# Nanobody variants against a GIY-YIG nuclease family protein

The target is a GIY-YIG nuclease family protein, and the sequence used here may be a single domain of it. The site combines a stretch of helix, several strands and nearby loops, with hydrophobic side chains lying among charged and polar ones.

Target sequence: MERGGCIYIMSNYQRTTLYIGVTSDLRGRIYEHQNKVYPKSFTSKYNLTLCVYYEVYTSIEEAIDREKQLKKME

Starting nanobody (VHH): QVQLQESGGGLVQAGGSLRLSCTTSGFVDSILFRSWFRQAPGEEREFVGRIIVIIDLPRYADSVKGRFTISRDNAKNTFYLQMNSLKTEDTAVYYCVALLPFDPNAYWGQGTQVTVSS

In silico complex, binder last:
């Protein structure tokens, strides 16, 4: 049972583009990406529909810190 | 525990090539990110390029695109930076960095000096 947060990575089929995100609801967020619920978003524009990686944390604050760390390596 | 060691730096003339190596020691099941950073005297550290190991996705700074290539040899736990068409502005100490899955630490090497003479 997830009670905190997750970081996750979305990509396209060709693995040429990625998006690093953080959420408290991984399944719901992946669904939104896959169905382009936000058509102007980066993931919709670049068709990033594959979740290729995720990590689960007990608090959303830990997940946010991890997301920032990953984004610093880009 | 996890330690990174860069090698392959040195003095090279502009237009030349060098290949940097970054060897990982210690127990490592998997690596999430591997990156190269560089720092010139009096400057802040600058991103050079990275690879997301689990999906083999490289990305490079604009200043090095088309000239630098990242590769790896998993059997040797070694991460490479092939530097071609070197310019004097590429002169810097080059650092390799790794992030591991579920590990909040960033692991940095000690750096290797690259000097490009005109």
């Amino acid at each position: 049972m997830e009670r905190g947060g997750c970081i996750y990575i979305m990509s396209n089929y060709q693995r040429t583009t990625l998006y690093i995100g953080v959420t408290s609801d991984l399944r719901g967020r992946i669904y939104e990406h896959q169905n382009k619920v936000y058509p102007k978003s980066f993931t919709s524009k670049y068709n990033l529909t594959l979740c290729v990686y995720y990590e689960v944390y007990t608090s959303i604050e830990e997940a946010i810190d991890r997301e920032k760390q990953l984004k610093k390596m880009e | 525990q996890v330690q990174l060691q860069e090698s392959g730096g040195g003095l090279v003339q502009a237009g030349g090539s060098l290949r940097l190596s970054c060897t990982t020691s210690g127990f490592v099941d998997s690596i999430l990110f591997r990156s190269w950073f560089r720092q010139a005297p009096g400057e802040e550290r600058e991103f050079v390029g990275r690879i997301i190991v689990i999906i083999d996705l490289p990305r490079y700074a604009d200043s090095v695109k088309g000239r630098f290539t990242i590769s790896r040899d998993n059997a040797k736990n070694t991460f490479y930076l092939q530097m071609n068409s070197l310019k004097t502005e590429d002169t810097a100490v080059y650092y390799c960095v790794a992030l591991l899955p579920f590990d909040p630490n960033a692991y940095w090497g000690q750096g290797t000096q690259v000097t490009v003479s005109s």

Numbering runs sequentially along each chain, with no antibody scheme applied. All structures, and all verdicts on whether a mutation strengthens, weakens or preserves binding, are computed rather than measured.

In the starting model, the binder's Phe33, Phe37, Phe47, Arg50, Val97 and Leu99 gather around the target's helical Met73. CDR2 covers target Arg15, Thr16, Leu18, Val52 and Tyr53, while the CDR3 backbone forms hydrogen bonds to target Glu55, Arg66 and Gln69. Each candidate is built from the best design so far, the incumbent, and compared with it.

## L99R

The CDR3 mutation L99R comes out behind in the prediction. In the incumbent, Leu99 rests against Gln69, Leu70 and Met73 of the target helix. With arginine, the model finds no reliable placement for the binder, so there are no new contacts to inspect. This sequence may accommodate a charge poorly beside that largely hydrophobic patch.

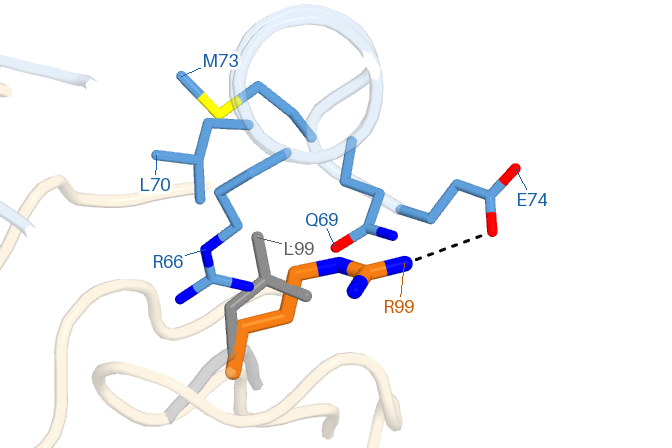
L99R is shown near target Arg66, Gln69, Leu70 and Met73, with the old side chain in gray, the new one in orange and target residues in blue. Throughout, dashed lines are the polar contacts of just the one model drawn; the text follows the consensus of the predictions, so the two can differ.

## L99A and F102N

Together, L99A and F102N in CDR3 are computed to be unfavorable. Alanine removes most of the side chain that meets the target helix, and asparagine replaces a phenylalanine that lies against target Glu55 and bonds to it through the backbone. The resulting complex is uncertain. Lost packing is a plausible cause, but neither mutation can be singled out.

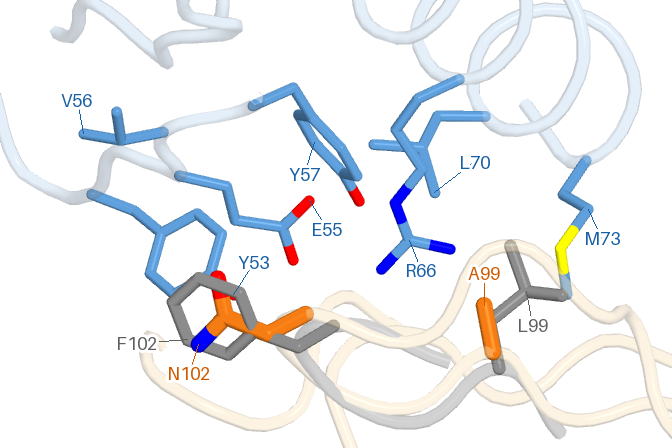
L99A and F102N appear with target residues including Tyr53, Glu55, Arg66, Leu70 and Met73.

## D103G

D103G, also in CDR3, is predicted to be harmful. Asp103 uses its backbone to form a hydrogen bond with target Arg66. Glycine could in principle do the same, yet this candidate has no dependable docking geometry. Its extra flexibility may make the loop less likely to hold the required shape.

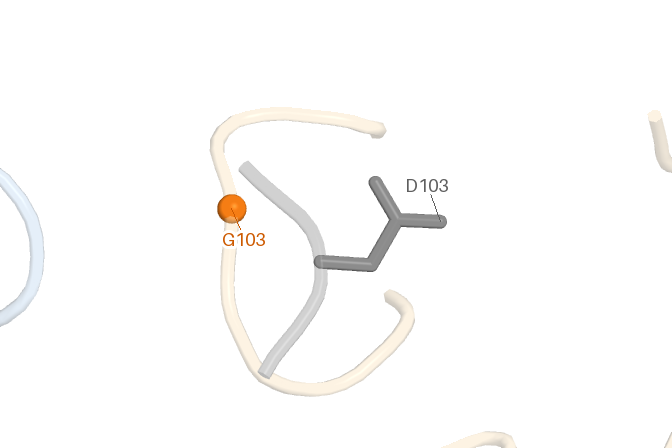
D103G is shown with no target residue near enough to be drawn.

## F33L

With F33L in CDR1, the modelled interface improves. Phe33 contacts target Leu70 and Met73, whereas leucine keeps only Met73, so added contact does not explain the gain. A smaller, more adaptable hydrophobic side chain may simply sit more comfortably against the helix. This candidate becomes the incumbent.

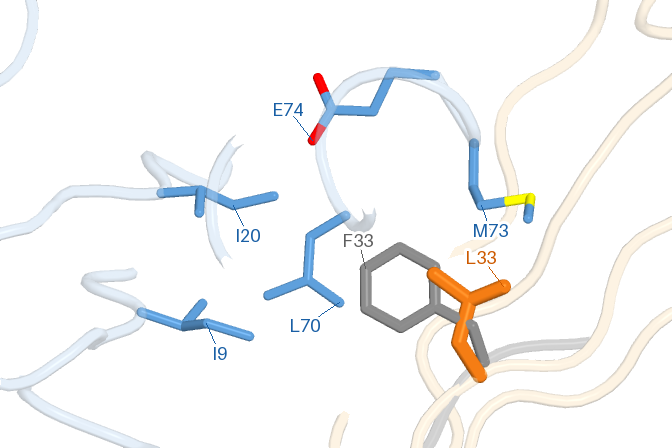
F33L is drawn beside target Ile9, Ile20, Leu70, Met73 and Glu74.

## L99R on the F33L background

Added to the new incumbent, L99R comes out far behind in the prediction. Leu99 here lies against target Gln69 and Met73, and the arginine variant cannot be placed with confidence. Leucine at binder position 33 is evidently not enough to accommodate it.

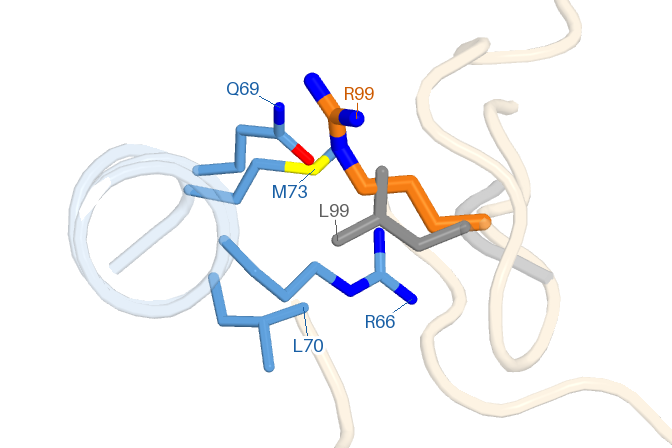
L99R is shown with target Arg66, Gln69, Leu70 and Met73.

## S35F and L99Q

Pairing S35F in CDR1 with L99Q in CDR3 makes the nanobody much less likely to bind, by the model. Ser35 only grazes target Met73, while Leu99 leans on both Gln69 and Met73. No trustworthy arrangement emerges for the candidate. Phenylalanine might crowd the methionine and glutamine might weaken hydrophobic packing, but their effects are not separated.

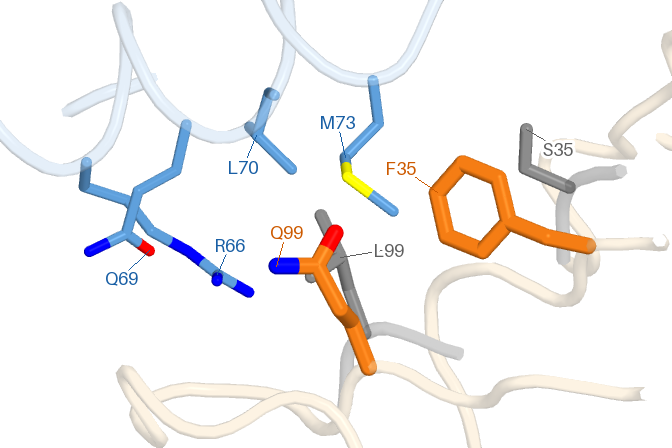
S35F and L99Q appear alongside target Arg66, Gln69, Leu70 and Met73.

## P101S

P101S in CDR3 is predicted to be harmless, with no clear benefit. Proline makes only glancing contact with target Tyr53, Glu55 and Arg66, and serine adds a hydrogen bond to Tyr53. That bond may be offset by the loss of proline's rigidity or the cost of shedding water. The incumbent keeps Pro101.

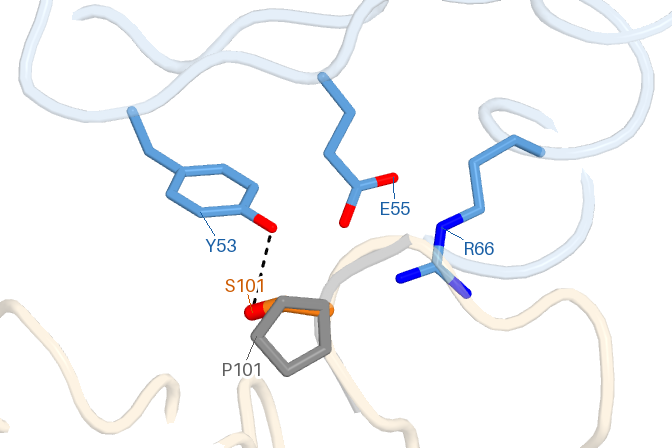
P101S is drawn near target Tyr53, Glu55 and Arg66.

## R50F

The modelled interface deteriorates sharply with R50F in CDR2. Arg50 merely brushes target Leu18, Met73 and Glu74 in the incumbent, and the phenylalanine variant has no settled position on the target. Such light contacts do not account for so large a loss. A rigid, neutral ring may be a poor substitute for a flexible positive side chain near Glu74.

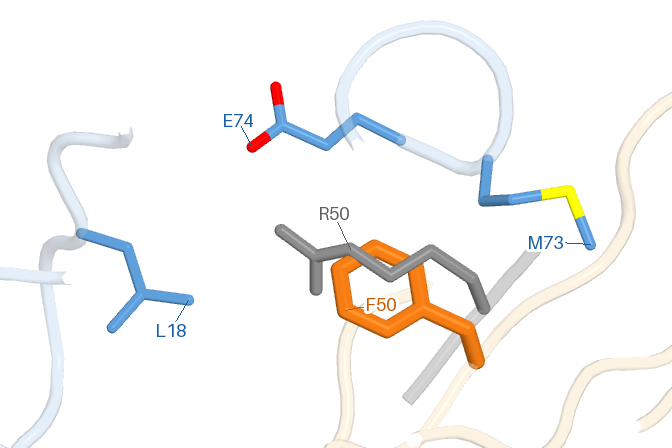
R50F is shown beside target Leu18, Met73 and Glu74.

## I52L

I52L in CDR2 comes out ahead in the prediction. Both isomers contact Ile9 and Leu18 on the target's strands, and the differences appear nearby. Binder Arg50 gains a hydrogen bond to the backbone of target Met73, and binder Arg50 and Arg59 both form salt bridges with target Glu74. Moving the side chain's branch point may let CDR2 settle so that these charges meet. The incumbent now carries F33L and I52L.

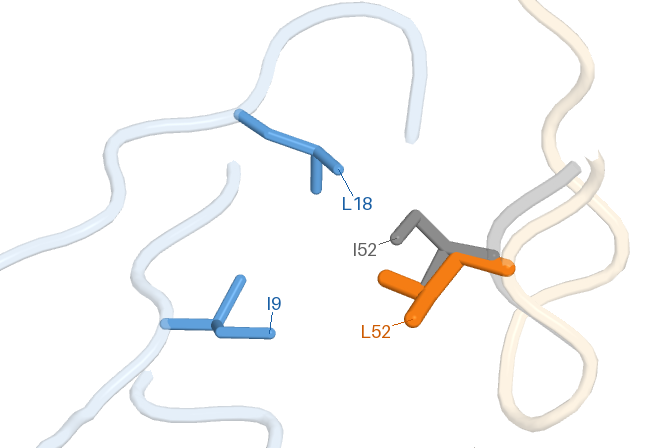
I52L appears with target Ile9 and Leu18.

## R34L and L99R

The combination of R34L in CDR1 and L99R in CDR3 is computed to be strongly favorable. Position 34 has no stable contact with the target as either residue. Arg99 preserves leucine's packing against target Gln69 and Met73 and adds a hydrogen bond to the Gln69 backbone, although it lies near the like charge of target Arg66.

Elsewhere, binder Leu32 and Leu33 gain contact with target Leu70, and binder Ser35 bonds to the Met73 backbone. The binder gives up hydrogen bonds from Arg50 to target Met73 and from Pro104 to target Gln69, along with the contact of Leu57 with target Leu18.

Since L99R alone is predicted to be harmful in the earlier backgrounds, its effect seems to depend on context. Leu34 may reshape the binder from within or relieve an excess of positive charge. However, R34L is never tested alone and I52L is now present too, so no single mutation earns the credit. Both new mutations pass into the incumbent.

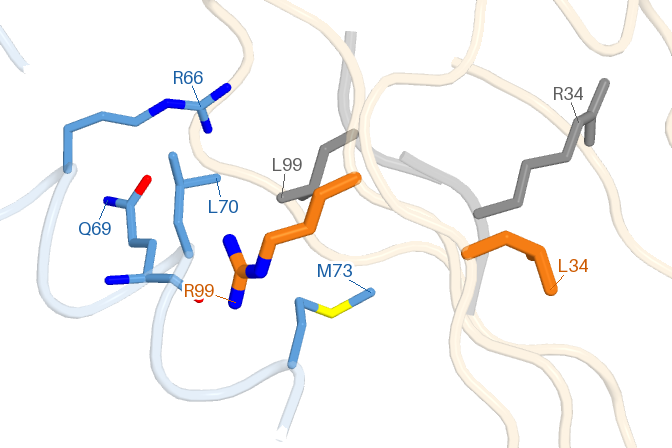
R34L and L99R are shown with target Arg66, Gln69, Leu70 and Met73.

## R50H

By the model, R50H in CDR2 leaves the nanobody less likely to bind. Arg50 now rests on target Leu18 and forms a salt bridge with Glu74. Histidine touches Glu74 and bonds to the Met73 backbone, but it is shorter and mostly neutral, and the salt bridge disappears. Binder Leu57 and Arg59 pick up target Leu18, while Arg59 loses its packing against Glu74. The new contacts apparently do not make up for the lost charge pair.

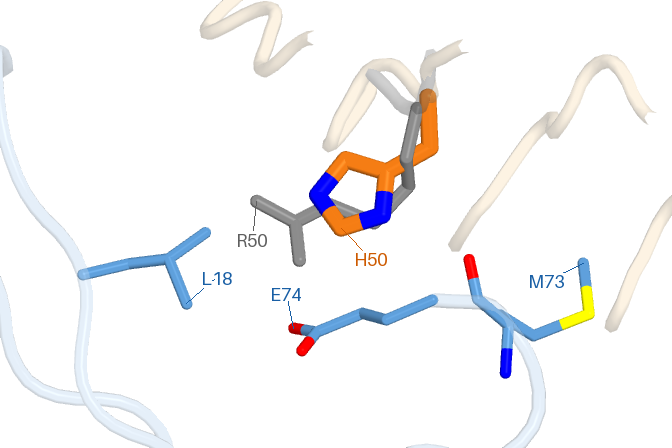
R50H is drawn near target Leu18, Met73 and Glu74.

## A98V

A98V in CDR3 comes out level in the prediction. Alanine and valine alike only skim target Met73, so the added bulk seems to find little to do at the interface. Ala98 stays.

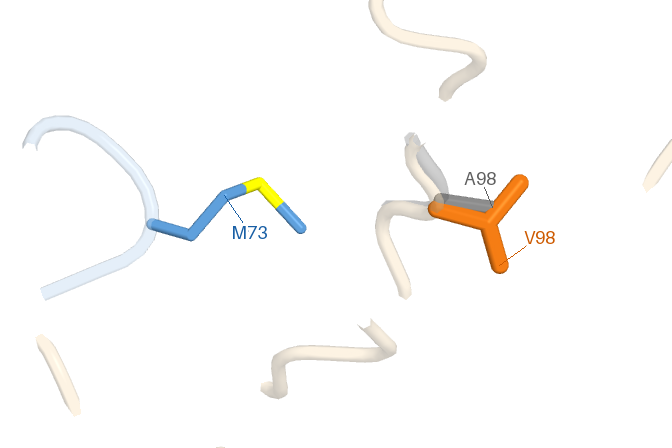
A98V appears beside target Met73.

## D103N

The CDR3 mutation D103N is computed to be neutral and is not carried forward. Asparagine retains the backbone hydrogen bond to target Arg66. Taken with the glycine result in an earlier background, this suggests that backbone shape matters more here than negative charge.

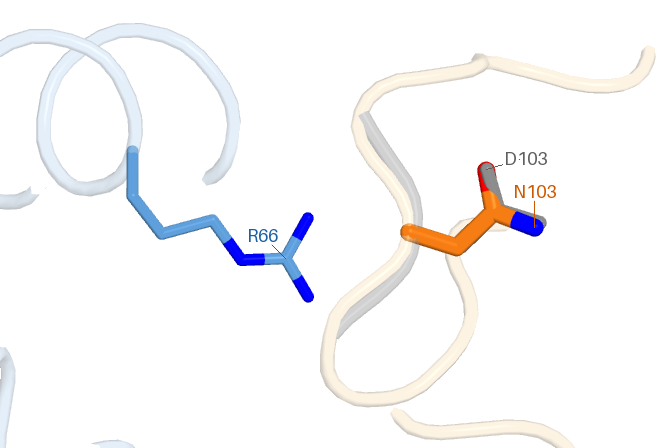
D103N is shown with target Arg66.

## L57Y

L57Y in CDR2 is predicted to be very harmful. Leucine lies along the target loop at Arg15, Thr16 and Thr17. Tyrosine keeps Arg15 and Thr16 but loses Thr17, and binder Arg50 comes away from target Leu18. The larger, flatter side chain may follow this loop poorly and disturb its neighbours.

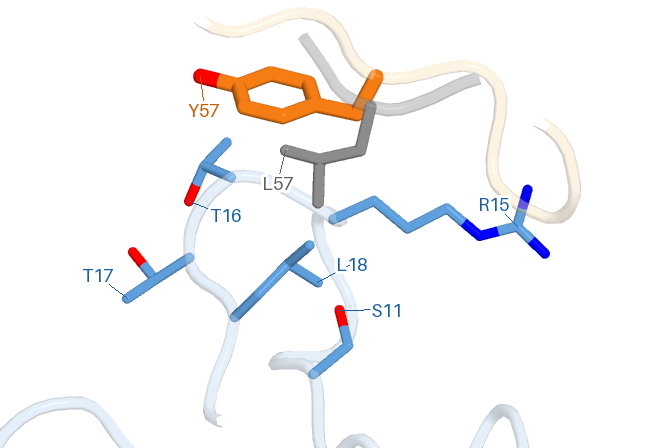
L57Y is drawn with target Ser11, Arg15, Thr16, Thr17 and Leu18.

## R50S and P104E

With R50S in CDR2 and P104E in CDR3, the candidate falls far behind in the prediction. Serine loses arginine's packing against target Leu18 and its salt bridge with Glu74, leaving a faint contact with Met73. Binder Leu57 and Arg59 take up Leu18 instead. Position 104 stays at the fringe of target Arg66 and Gln69 as either residue. The lost salt bridge fits the histidine result, but removing a proline from CDR3 could also contribute.

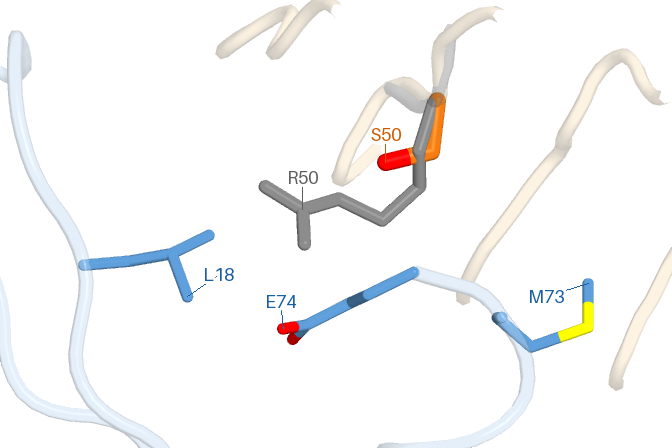
R50S appears near target Leu18, Met73 and Glu74.

## L57Q

Under L57Q in CDR2, the modelled interface deteriorates. Glutamine forms hydrogen bonds to the backbone of target Arg15 and Thr16 and lies against Arg15 and Leu18. Leucine's packing on Thr16 and Thr17 is gone, as is that of binder Arg59 on target Glu74. The new bonds may not repay those losses and the cost of taking an amide out of water.

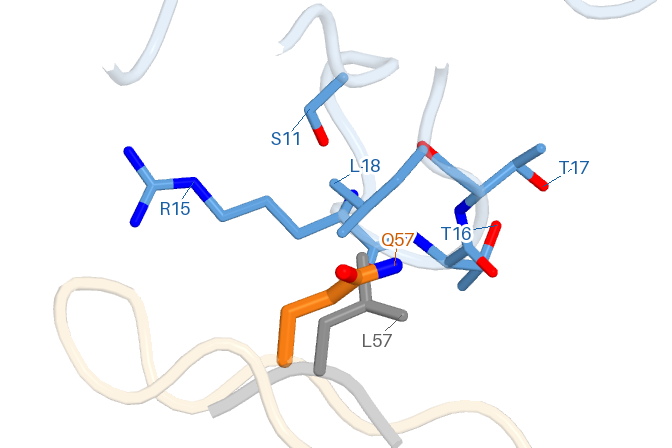
L57Q is shown beside target Ser11, Arg15, Thr16, Thr17 and Leu18.

## I55D

I55D in CDR2 is computed to be highly unfavorable. Ile55 nestles against target Arg15 and Val52. Aspartate could in principle pair with that arginine, but the model yields no convincing complex. The position probably needs a nonpolar surface to meet the valine and the arginine's aliphatic stem.

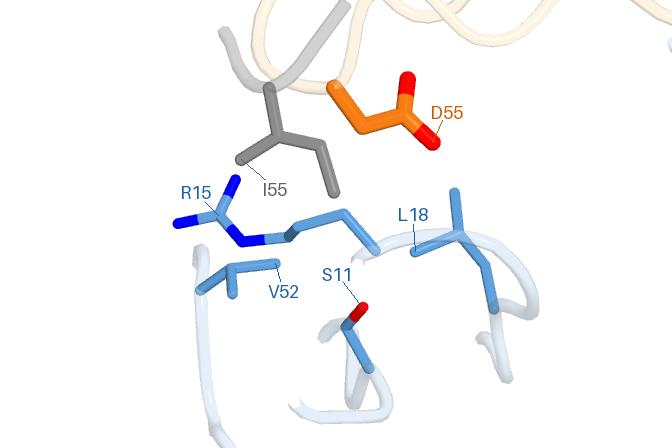
I55D is drawn near target Ser11, Arg15, Leu18 and Val52.

## I55W

I55W makes binding far less likely, by the model. Tryptophan keeps isoleucine's contacts with target Arg15 and Val52 and adds a hydrogen bond to the Val52 backbone, while binder Leu57 gains target Leu18. These contacts do not explain the loss, though fitting so large a ring may strain the loop. The incumbent keeps Ile55.

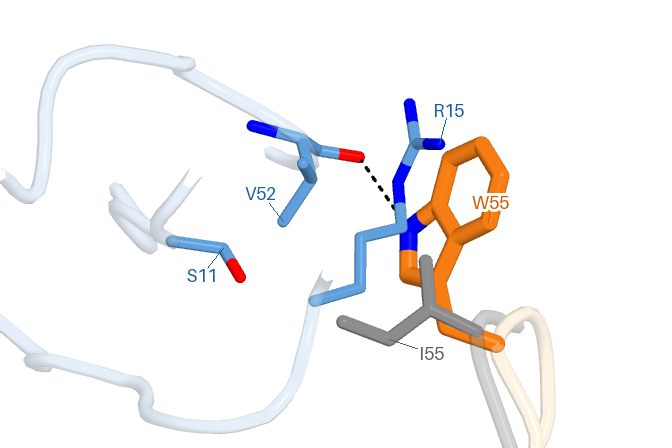
I55W appears with target Ser11, Arg15 and Val52.

## The design with F33L, R34L, I52L and L99R

The best design of the series carries F33L, R34L, I52L and L99R. It comes out far ahead of the start in the prediction, and its interface is modelled with confidence.

Final sequence: QVQLQESGGGLVQAGGSLRLSCTTSGFVDSILLLSWFRQAPGEEREFVGRILVIIDLPRYADSVKGRFTISRDNAKNTFYLQMNSLKTEDTAVYYCVARLPFDPNAYWGQGTQVTVSS

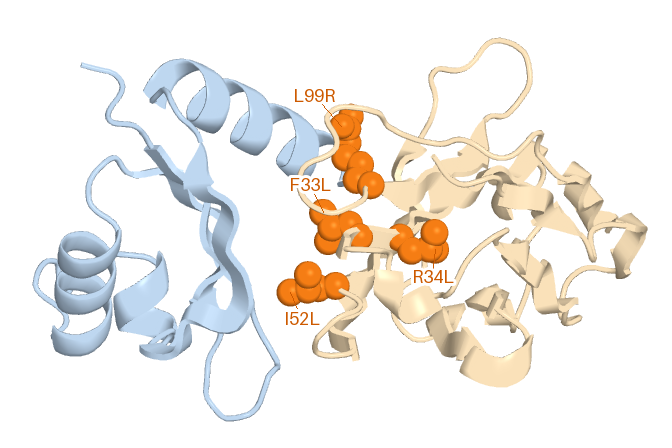
The whole final complex is shown with the target in pale blue, the binder in pale orange and the side chains that differ from the start as orange spheres.

## What this target wants from a binder

The predictions favor a largely hydrophobic cradle for target Met73, formed by binder Leu33, Phe37, Phe47, Val97 and the side chain at 99, with the small Ser35 bonding to the methionine's backbone. Leucine is preferred to phenylalanine at 33. Arginine at 99 is favored only in the design that also has Leu34 and Leu52, so these are best kept together.

Along the target's strands and the loop around its Arg15, the model prefers medium-sized aliphatic side chains: binder Leu52, Ile55 and Leu57, with Leu32 and Ile54 covering target Tyr53. Target Glu74 is best met by long, positive side chains, here binder Arg50 and Arg59. CDR3 holds target Glu55 and Arg66 mainly through its backbone at 100, 102 and 103, and it tolerates A98V, P101S and D103N individually without gain.

The predictions argue against replacing binder Arg50, placing glycine at 103, or putting large aromatic or polar side chains at 55 and 57. An extra hydrogen bond is not enough to justify a mutation, since several candidates gain one and still come out level or behind in the model.